Target, ribose 5-phosphate isomerase B from the Parcubacteria group: MILKQIIYLGADHRGYKLKNRLAAFLHTQGYTVHDVGTHDSRIADYPDVAKLVAKKIGKRANLGILVCSTGIGMDIAANKFHGVRAGTVWQESVAARSRREDDVNVLCLPADYVTFGVAKRIVIRWLHSSFLPVDRYQRRKRKIAKLER

Starting design, a 92-residue minibinder: NKKKKKKKEFLEAAKQFAKLLKIAKENGENFTLSELLELESEMEKAAIVILKYAKEKNDDDDDDDDKKKGKAVDEIIEAAFDFLDELFEKAQ

Structure prediction before any mutation:
């Protein structure tokens, strides 16, 4: 069962090819996708892209996918925004756990370290997994939210 | 009456979770990705009911005894999803 959600995608010049393939894939799967760029190899500063996506997050109705070389820069930048829980994910079991344990709402993908096939599995597992209200997960999620400025 | 209704919902969720975990253990290596995703969804629905009941019970207990907080429930649920994740890793 595929949920209809608005998924915002962004990438810098190192990640745009993977982003484009993921956008096409998600569209064929029935997801509503909003691609904020970049769309070619011209240099794009990943904090600018992360901002465009992160501004749409925070009410949990929207999800984000950000792609750069390692995913780390996107992760750092997105997490500066209130309500964003960004995580860099490199394999599908981590994708499921990121959702179940940390309620990640912005998925950061390392274009230099995952194939499109692996990225598809990561995205599917993240989208289909749900936050579990295990006591320590909820407590830590609340403590993280209190750190926000 | 309210307490009995919540306990009944918990017991039904626990039975469903156990049934689904048994299915995963006995047949899960033969499941497609789509079948595993459906199984995960149903296990998560049951797990959420179980976990919420355990949390409400712990909040009613003021003695701060960690063994009374439903740690065992949390650990059982976590182990089940660890196993499910192993099935996903084997599926193409």
């Amino acid at each position: 069962m595929i949920l209809k959600q608005i998924i915002y995608l962004g990438a810098d010049h190192r990640g745009y090819k993977l982003k484009n393939r993921l956008a096409a894939f998600l569209h064929t799967q029935g997801y509503t996708v909003h691609d904020v760029g970049t769309h070619d190899s011209r240099i794009a500063d990943y904090p600018d892209v992360a901002k465009l996506v992160a501004k749409k997050i925070g009410k949990r109705a929207n999800l984000g996918i950000l792609v750069c070389s390692t995913g780390i820069g996107m992760d750092i930048a997105a997490n500066k925004f209130h309500g964003v829980r960004a995580g860099t994910v490199w394999q599908e079991s981590v994708a499921a756990r990121s959702r179940r344990e940390d309620d990640v709402n912005v998925l950061c993908l390392p274009a230099d370290y995952v194939t499109f096939g692996v990225a598809k599995r990561i995205v599917i597992r993240w989208l289909h997994s749900s936050f579990l209200p295990v006591d320590r997960y909820q407590r830590r999620k609340r403590k993280i939210a209190k750190l926000e400025r | 009456n309210k307490k009995k209704k919540k306990k009944k919902e918990f017991l039904e969720a626990a039975k469903q979770f156990a049934k689904l975990l048994k299915i995963a253990k006995e047949n899960g290596e033969n499941f497609t990705l789509s079948e595993l995703l459906e199984l995960e969804s149903e296990m998560e629905k049951a797990a959420i009911v179980i976990l919420k009941y355990a949390k409400e019970k712990n909040d009613d207990d003021d003695d701060d005894d960690d063994k009374k907080k439903g740690k065992a429930v949390d650990e059982i649920i976590e182990a089940a999803f660890d196993f499910l994740d192993e099935l996903f890793e084997k599926a193409q």

The site combined helical target residues, including R100, R121, I124, R125, H128 and D135 to Y137, with a loop running from S129 to V134. The binder faced it with its second and third helices. All structures and binding changes were computed rather than measured, and reflect how a structure prediction model rated each interface. Each step made several binder substitutions in the incumbent, the best design so far, and was compared with it.

The first step, F81Y, D85R and A91T, was predicted to weaken binding greatly. On helix 3, D85 had formed salt bridges with target R100 and R125, whereas R85 lay against target S93 with its positive charge near target R97. Trading attraction for repulsion was the likeliest cause, since Y81 kept its packing and T91 still hydrogen-bonded to target R121. The starting design remained the incumbent.

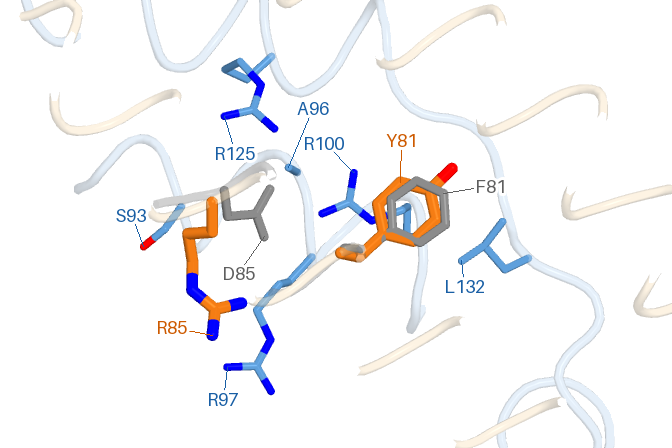
D85R and F81Y near target S93, R97, R100, R125 and L132, with old side chains in gray, new ones in orange and target residues in blue. Here and below, any dashes link polar atoms that lie close in one sampled model; only those that persist from model to model count as bonds in the text.

K25I, I48K and D74E left predicted binding essentially unchanged. Binder position 25, on helix 1, had no lasting contact with the target. K48 packed on target P133, as the isoleucine had, and added a hydrogen bond to target S130, while E74 reproduced the aspartate's contacts with target V134 and the D135 backbone. None of the three was kept.

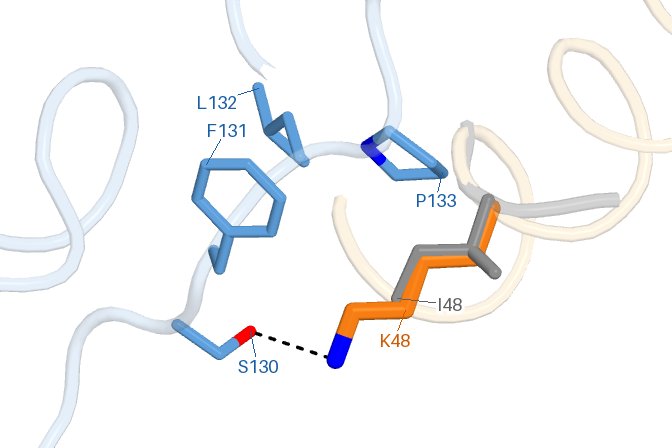
I48K beside target S130, F131, L132 and P133.

Next came L33W, D60K and G70Q, which together were predicted to strengthen binding. On helix 2, L33 had packed only against target R121. W33 spread across target E92, R121, I124 and R125 and hydrogen-bonded to E92. A broad indole can cover the aliphatic stems of charged residues while donating a hydrogen bond, making it the probable source of the gain, as K60 made no stable contact and Q70 only grazed target D135. All three substitutions entered the incumbent.

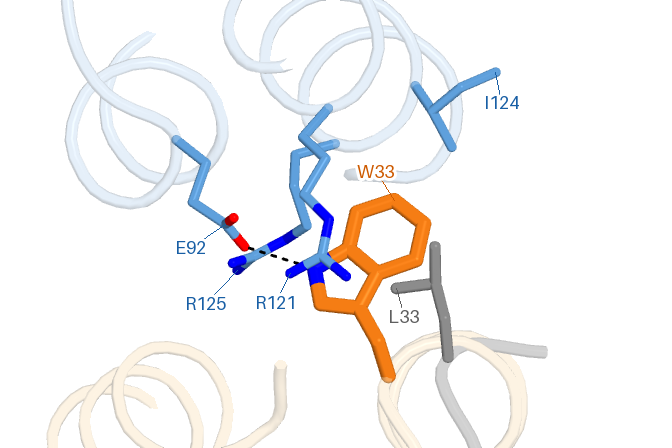
L33W with target E92, R121, I124 and R125.

With E40L, Q70H, F88L and A91S, binding was predicted to weaken. E40, on helix 2, had paired with target R100 and R125 and hydrogen-bonded to target S129; leucine merely brushed the arginines. L88 still packed on target R125, and H70 and S91 gained hydrogen bonds to target D135 and R121, respectively. These additions apparently could not offset the missing carboxylate, and the variant was dropped.

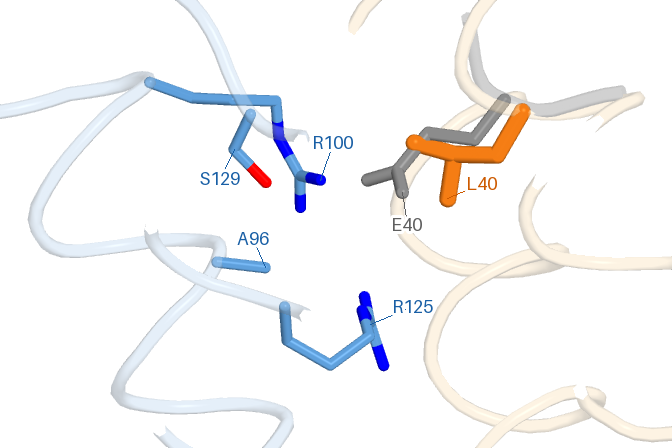
E40L among target A96, R100, R125 and S129.

The combination of W33F, L37F, F81P and F88W was predicted to weaken binding sharply. The model could not place this variant with confidence, so its contacts could not be interpreted. All four positions had supplied packing, and a proline within helix 3 may have disturbed the backbone, but no single cause could be assigned. The incumbent stood.

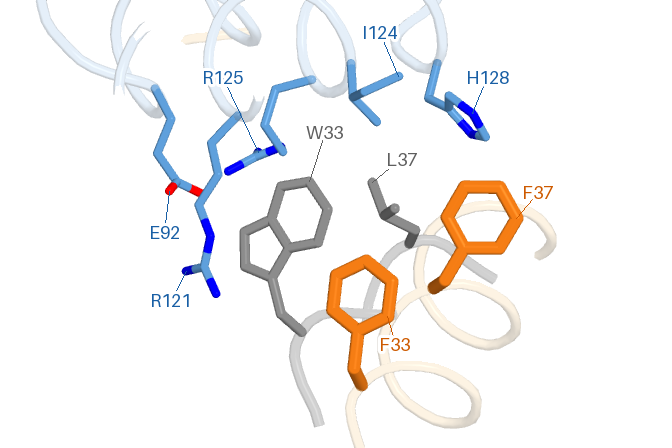
W33F and L37F near target E92, R121, I124, R125 and H128, with the variant laid onto the earlier design's pose.

For A47P, L51V, E78R and F81L, the prediction was much weaker binding. E78, on helix 3, had made a salt bridge with target R136 and a hydrogen bond to target Y137; R78 instead set one positive charge beside another. L51 had covered target L132, P133 and V134, whereas valine reached only P133. Either loss, or strain from proline in helix 2, could have contributed, and the set was discarded.

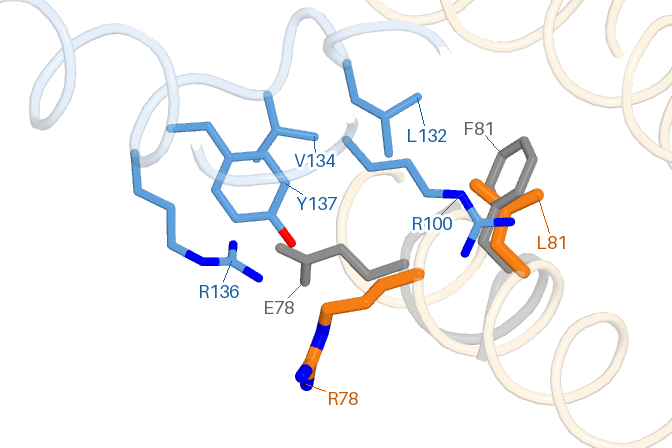
E78R and F81L with target R100, L132, V134, R136 and Y137.

E38P, E44S, D74E and D82A were predicted to strengthen binding. The contacts did not explain why. Binder positions 38 and 82 lay outside the interface, E74 repeated the interactions of D74, and S44 gave up the glutamate's packing and hydrogen bonds at target S129 and S130, retaining only a light touch on S130. Those interactions were evidently dispensable in this combination. All four substitutions were carried forward in the new incumbent.

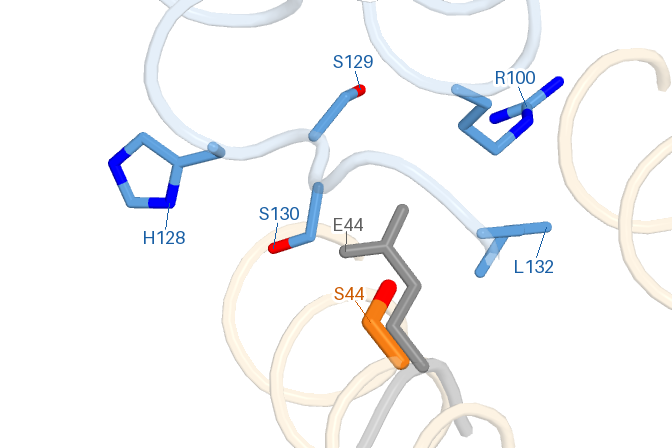
E44S near target R100, H128, S129, S130 and L132.

The step comprising L37M, E74Q, E78L and F81V was predicted to weaken binding. M37 added target R125 to the leucine's partners, I124 and H128, and Q74 gained a further hydrogen bond to target D135. L78, however, exchanged the polar links to target R136 and Y137 for packing on V134 and Y137. That exchange may have been costly, as may the smaller side chain at binder position 81, although it kept the same partners. The incumbent was retained.

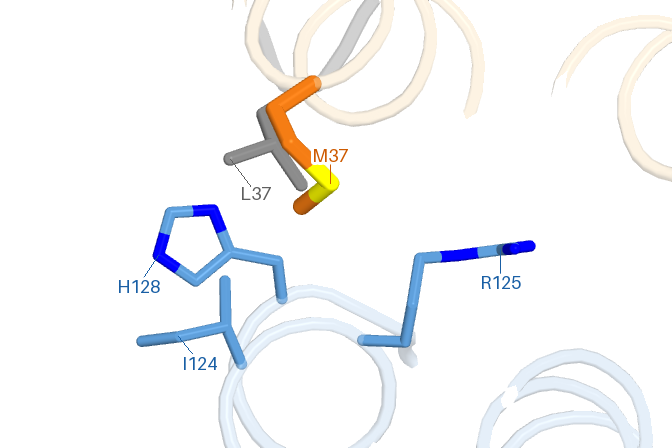
L37M against target I124, R125 and H128.

E40T, S44D, F88K and Q92E brought a large predicted loss of binding. Threonine at binder position 40 lost both arginine salt bridges. D44 formed its own with target R100, and K88 formed one with target E92, but the lysine also sat close to the positive charge of target R125. The binder's terminal residue 92 hardly engaged target R121 in either form. New ion pairs thus seemed unable to replace the original arrangement, and nothing was kept.

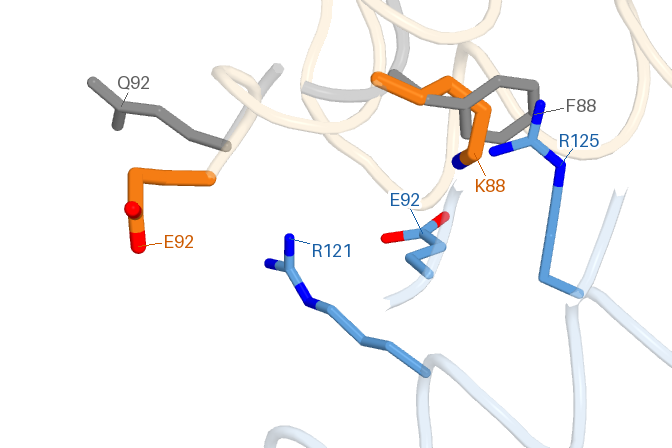
Binder substitutions F88K and Q92E with target E92, R121 and R125.

After K2E, A46F, E86K and Q92N, predicted binding stayed about the same. Binder positions 2, 46 and 86 had no persistent target contact before or after, and N92 skimmed target R121 as the glutamine had. Even charge reversals appeared to be tolerated away from the interface. The incumbent did not change.

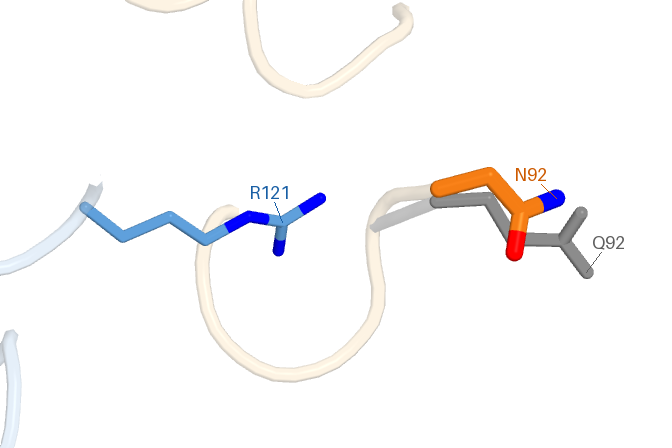
Q92N beside target R121.

L51Y, E78L, F81L and D85V were predicted to weaken binding substantially. Y51 and L81 preserved their predecessors' packing partners, but L78 and V85 made only glancing contacts where two carboxylates had engaged target R136, R100 and R125. Binder E74 picked up a salt bridge to target R136 while losing its hydrogen bond to the D135 backbone. Stripping two acids from helix 3 probably accounted for much of the decline, and the variant was set aside.

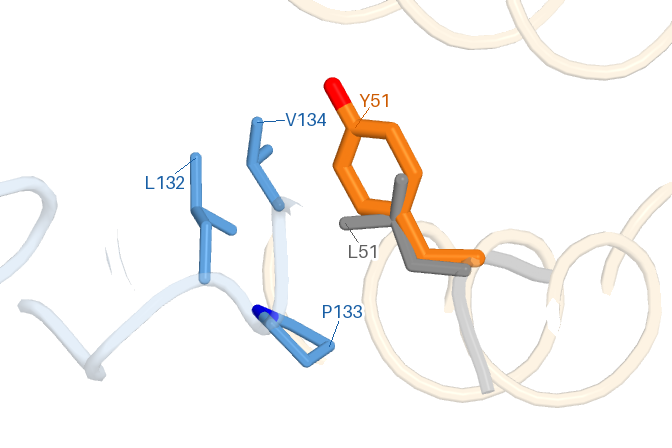
L51Y over target L132, P133 and V134.

Weaker binding was predicted for E40Y, E74F and D85E. Y40 hydrogen-bonded to target R100 and S129 and packed on R125 and H128, but carried no charge to pair with the arginines. F74 spread over target V134, R136 and Y137 at the expense of the backbone hydrogen bond to D135. Since E85 kept both salt bridges, the aromatic replacements were the likelier cause, despite their wider packing. None was adopted.

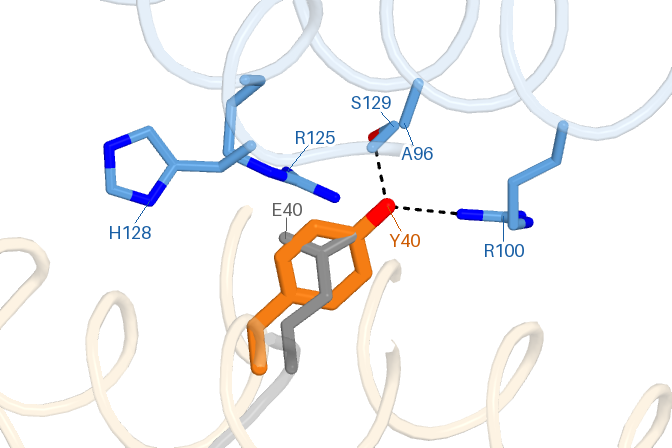
E40Y among target A96, R100, R125, H128 and S129.

I48V, D85A and A91W were predicted to weaken binding. The shorter V48 only skirted the target loop, where isoleucine had rested on P133, and A85 no longer reached target R100 or R125. W91, in the binder's terminal loop, gained a backbone hydrogen bond with target R121. Both shortened side chains plausibly contributed to the loss, and the incumbent was kept.

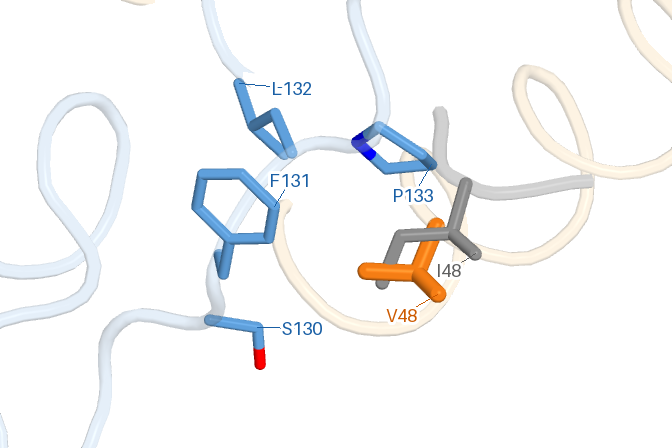
I48V beside target S130, F131, L132 and P133.

When E40M, A47V, F88M and Q92F were combined, predicted binding weakened markedly. M40 made only faint contact with target R100 and R125, in place of the glutamate's salt bridges. M88 still packed on target R125 and F92 now packed on R121, while V47 stayed marginal and binder L51 lost contact with target L132. Removing the charge at position 40 again seemed the main liability. These substitutions were not retained.

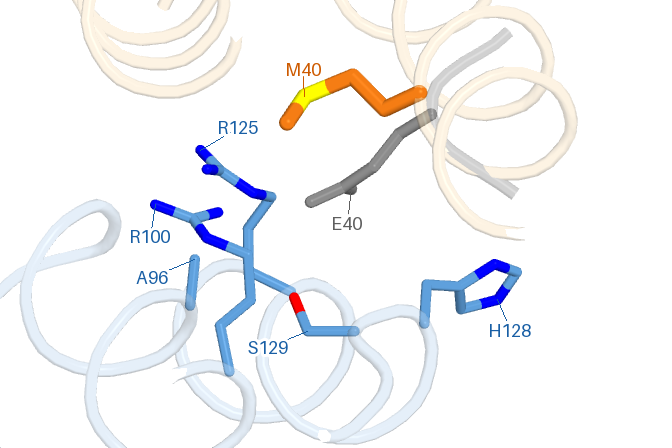
E40M among target A96, R100, R125, H128 and S129.

The step with L37M, Q70E, E78D and E89D was predicted to weaken binding. M37 and D78 kept the principal contacts of the residues they replaced, but E70 placed a negative charge near target D135, and D89 placed another near target E92. Repulsion at these edges of the site offered a reasonable explanation, although binder E40 also lost its hydrogen bond to target S129. The incumbent stayed in place.

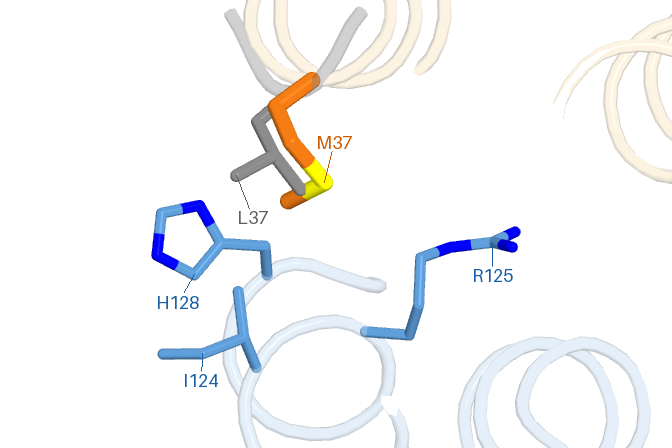
L37M next to target I124, R125 and H128.

For E78L, D85L and F88L, the model predicted weaker binding. L78 packed on target V134 and Y137, L85 on S93 and R97, and L88 on R125, but the salt bridges from binder positions 78 and 85 were gone. Binder L37 also lost its packing on target I124 and H128. Hydrophobic contact appeared to be a poor replacement for charge pairing here, and the variant was not taken forward.

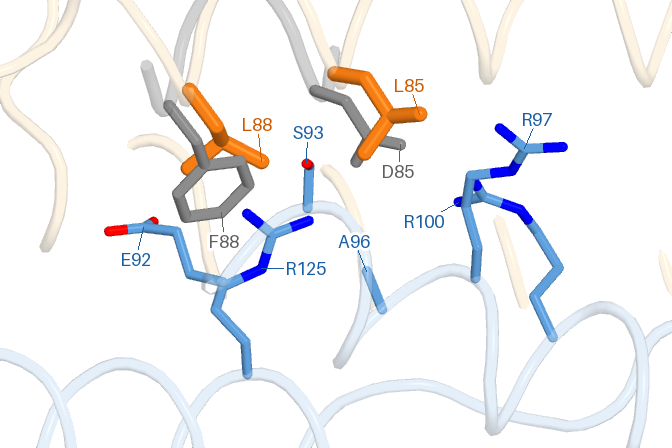
D85L and F88L with target E92, S93, R97, R100 and R125.

The best design overall carried L33W, E38P, E44S, D60K, G70Q, D74E and D82A. It had a confidently modelled interface and was predicted to bind much more strongly than the starting design.

Final design: NKKKKKKKEFLEAAKQFAKLLKIAKENGENFTWSELLPLESEMSKAAIVILKYAKEKNDKDDDDDDKKKQKAVEEIIEAAFAFLDELFEKAQ

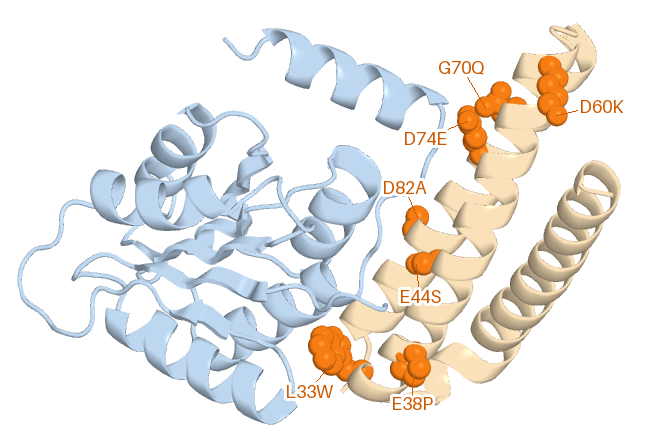
The whole final complex, with the target in pale blue, the binder in pale orange and side chains that differ from the start as orange spheres.

Because substitutions were always made in groups, the preferences at individual positions remained inferences. The predictions favored carboxylates at binder positions 40 and 85, facing target R100 and R125, and at 78, facing target R136 and Y137. Every variant that removed one of these charges was predicted to bind more weakly. Either aspartate or glutamate served at binder position 74, against target V134 and the D135 backbone, and binder K55 paired with the D135 side chain.

Around these polar contacts, the predictions favored tryptophan at binder position 33, spanning target E92, R121, I124 and R125, and leucine at 37, on target I124 and H128. Binder I48 and L51 covered the nonpolar target loop from L132 to V134, while F81 packed on target R100 and L132 and F88 on target R125. The predictions argued against replacing the three key acids with neutral or basic residues, shortening the side chains over the loop, and adding acids beside target E92 or D135. Proline accompanied large predicted losses at binder positions 47 and 81, although it was tolerated at 38, outside the interface.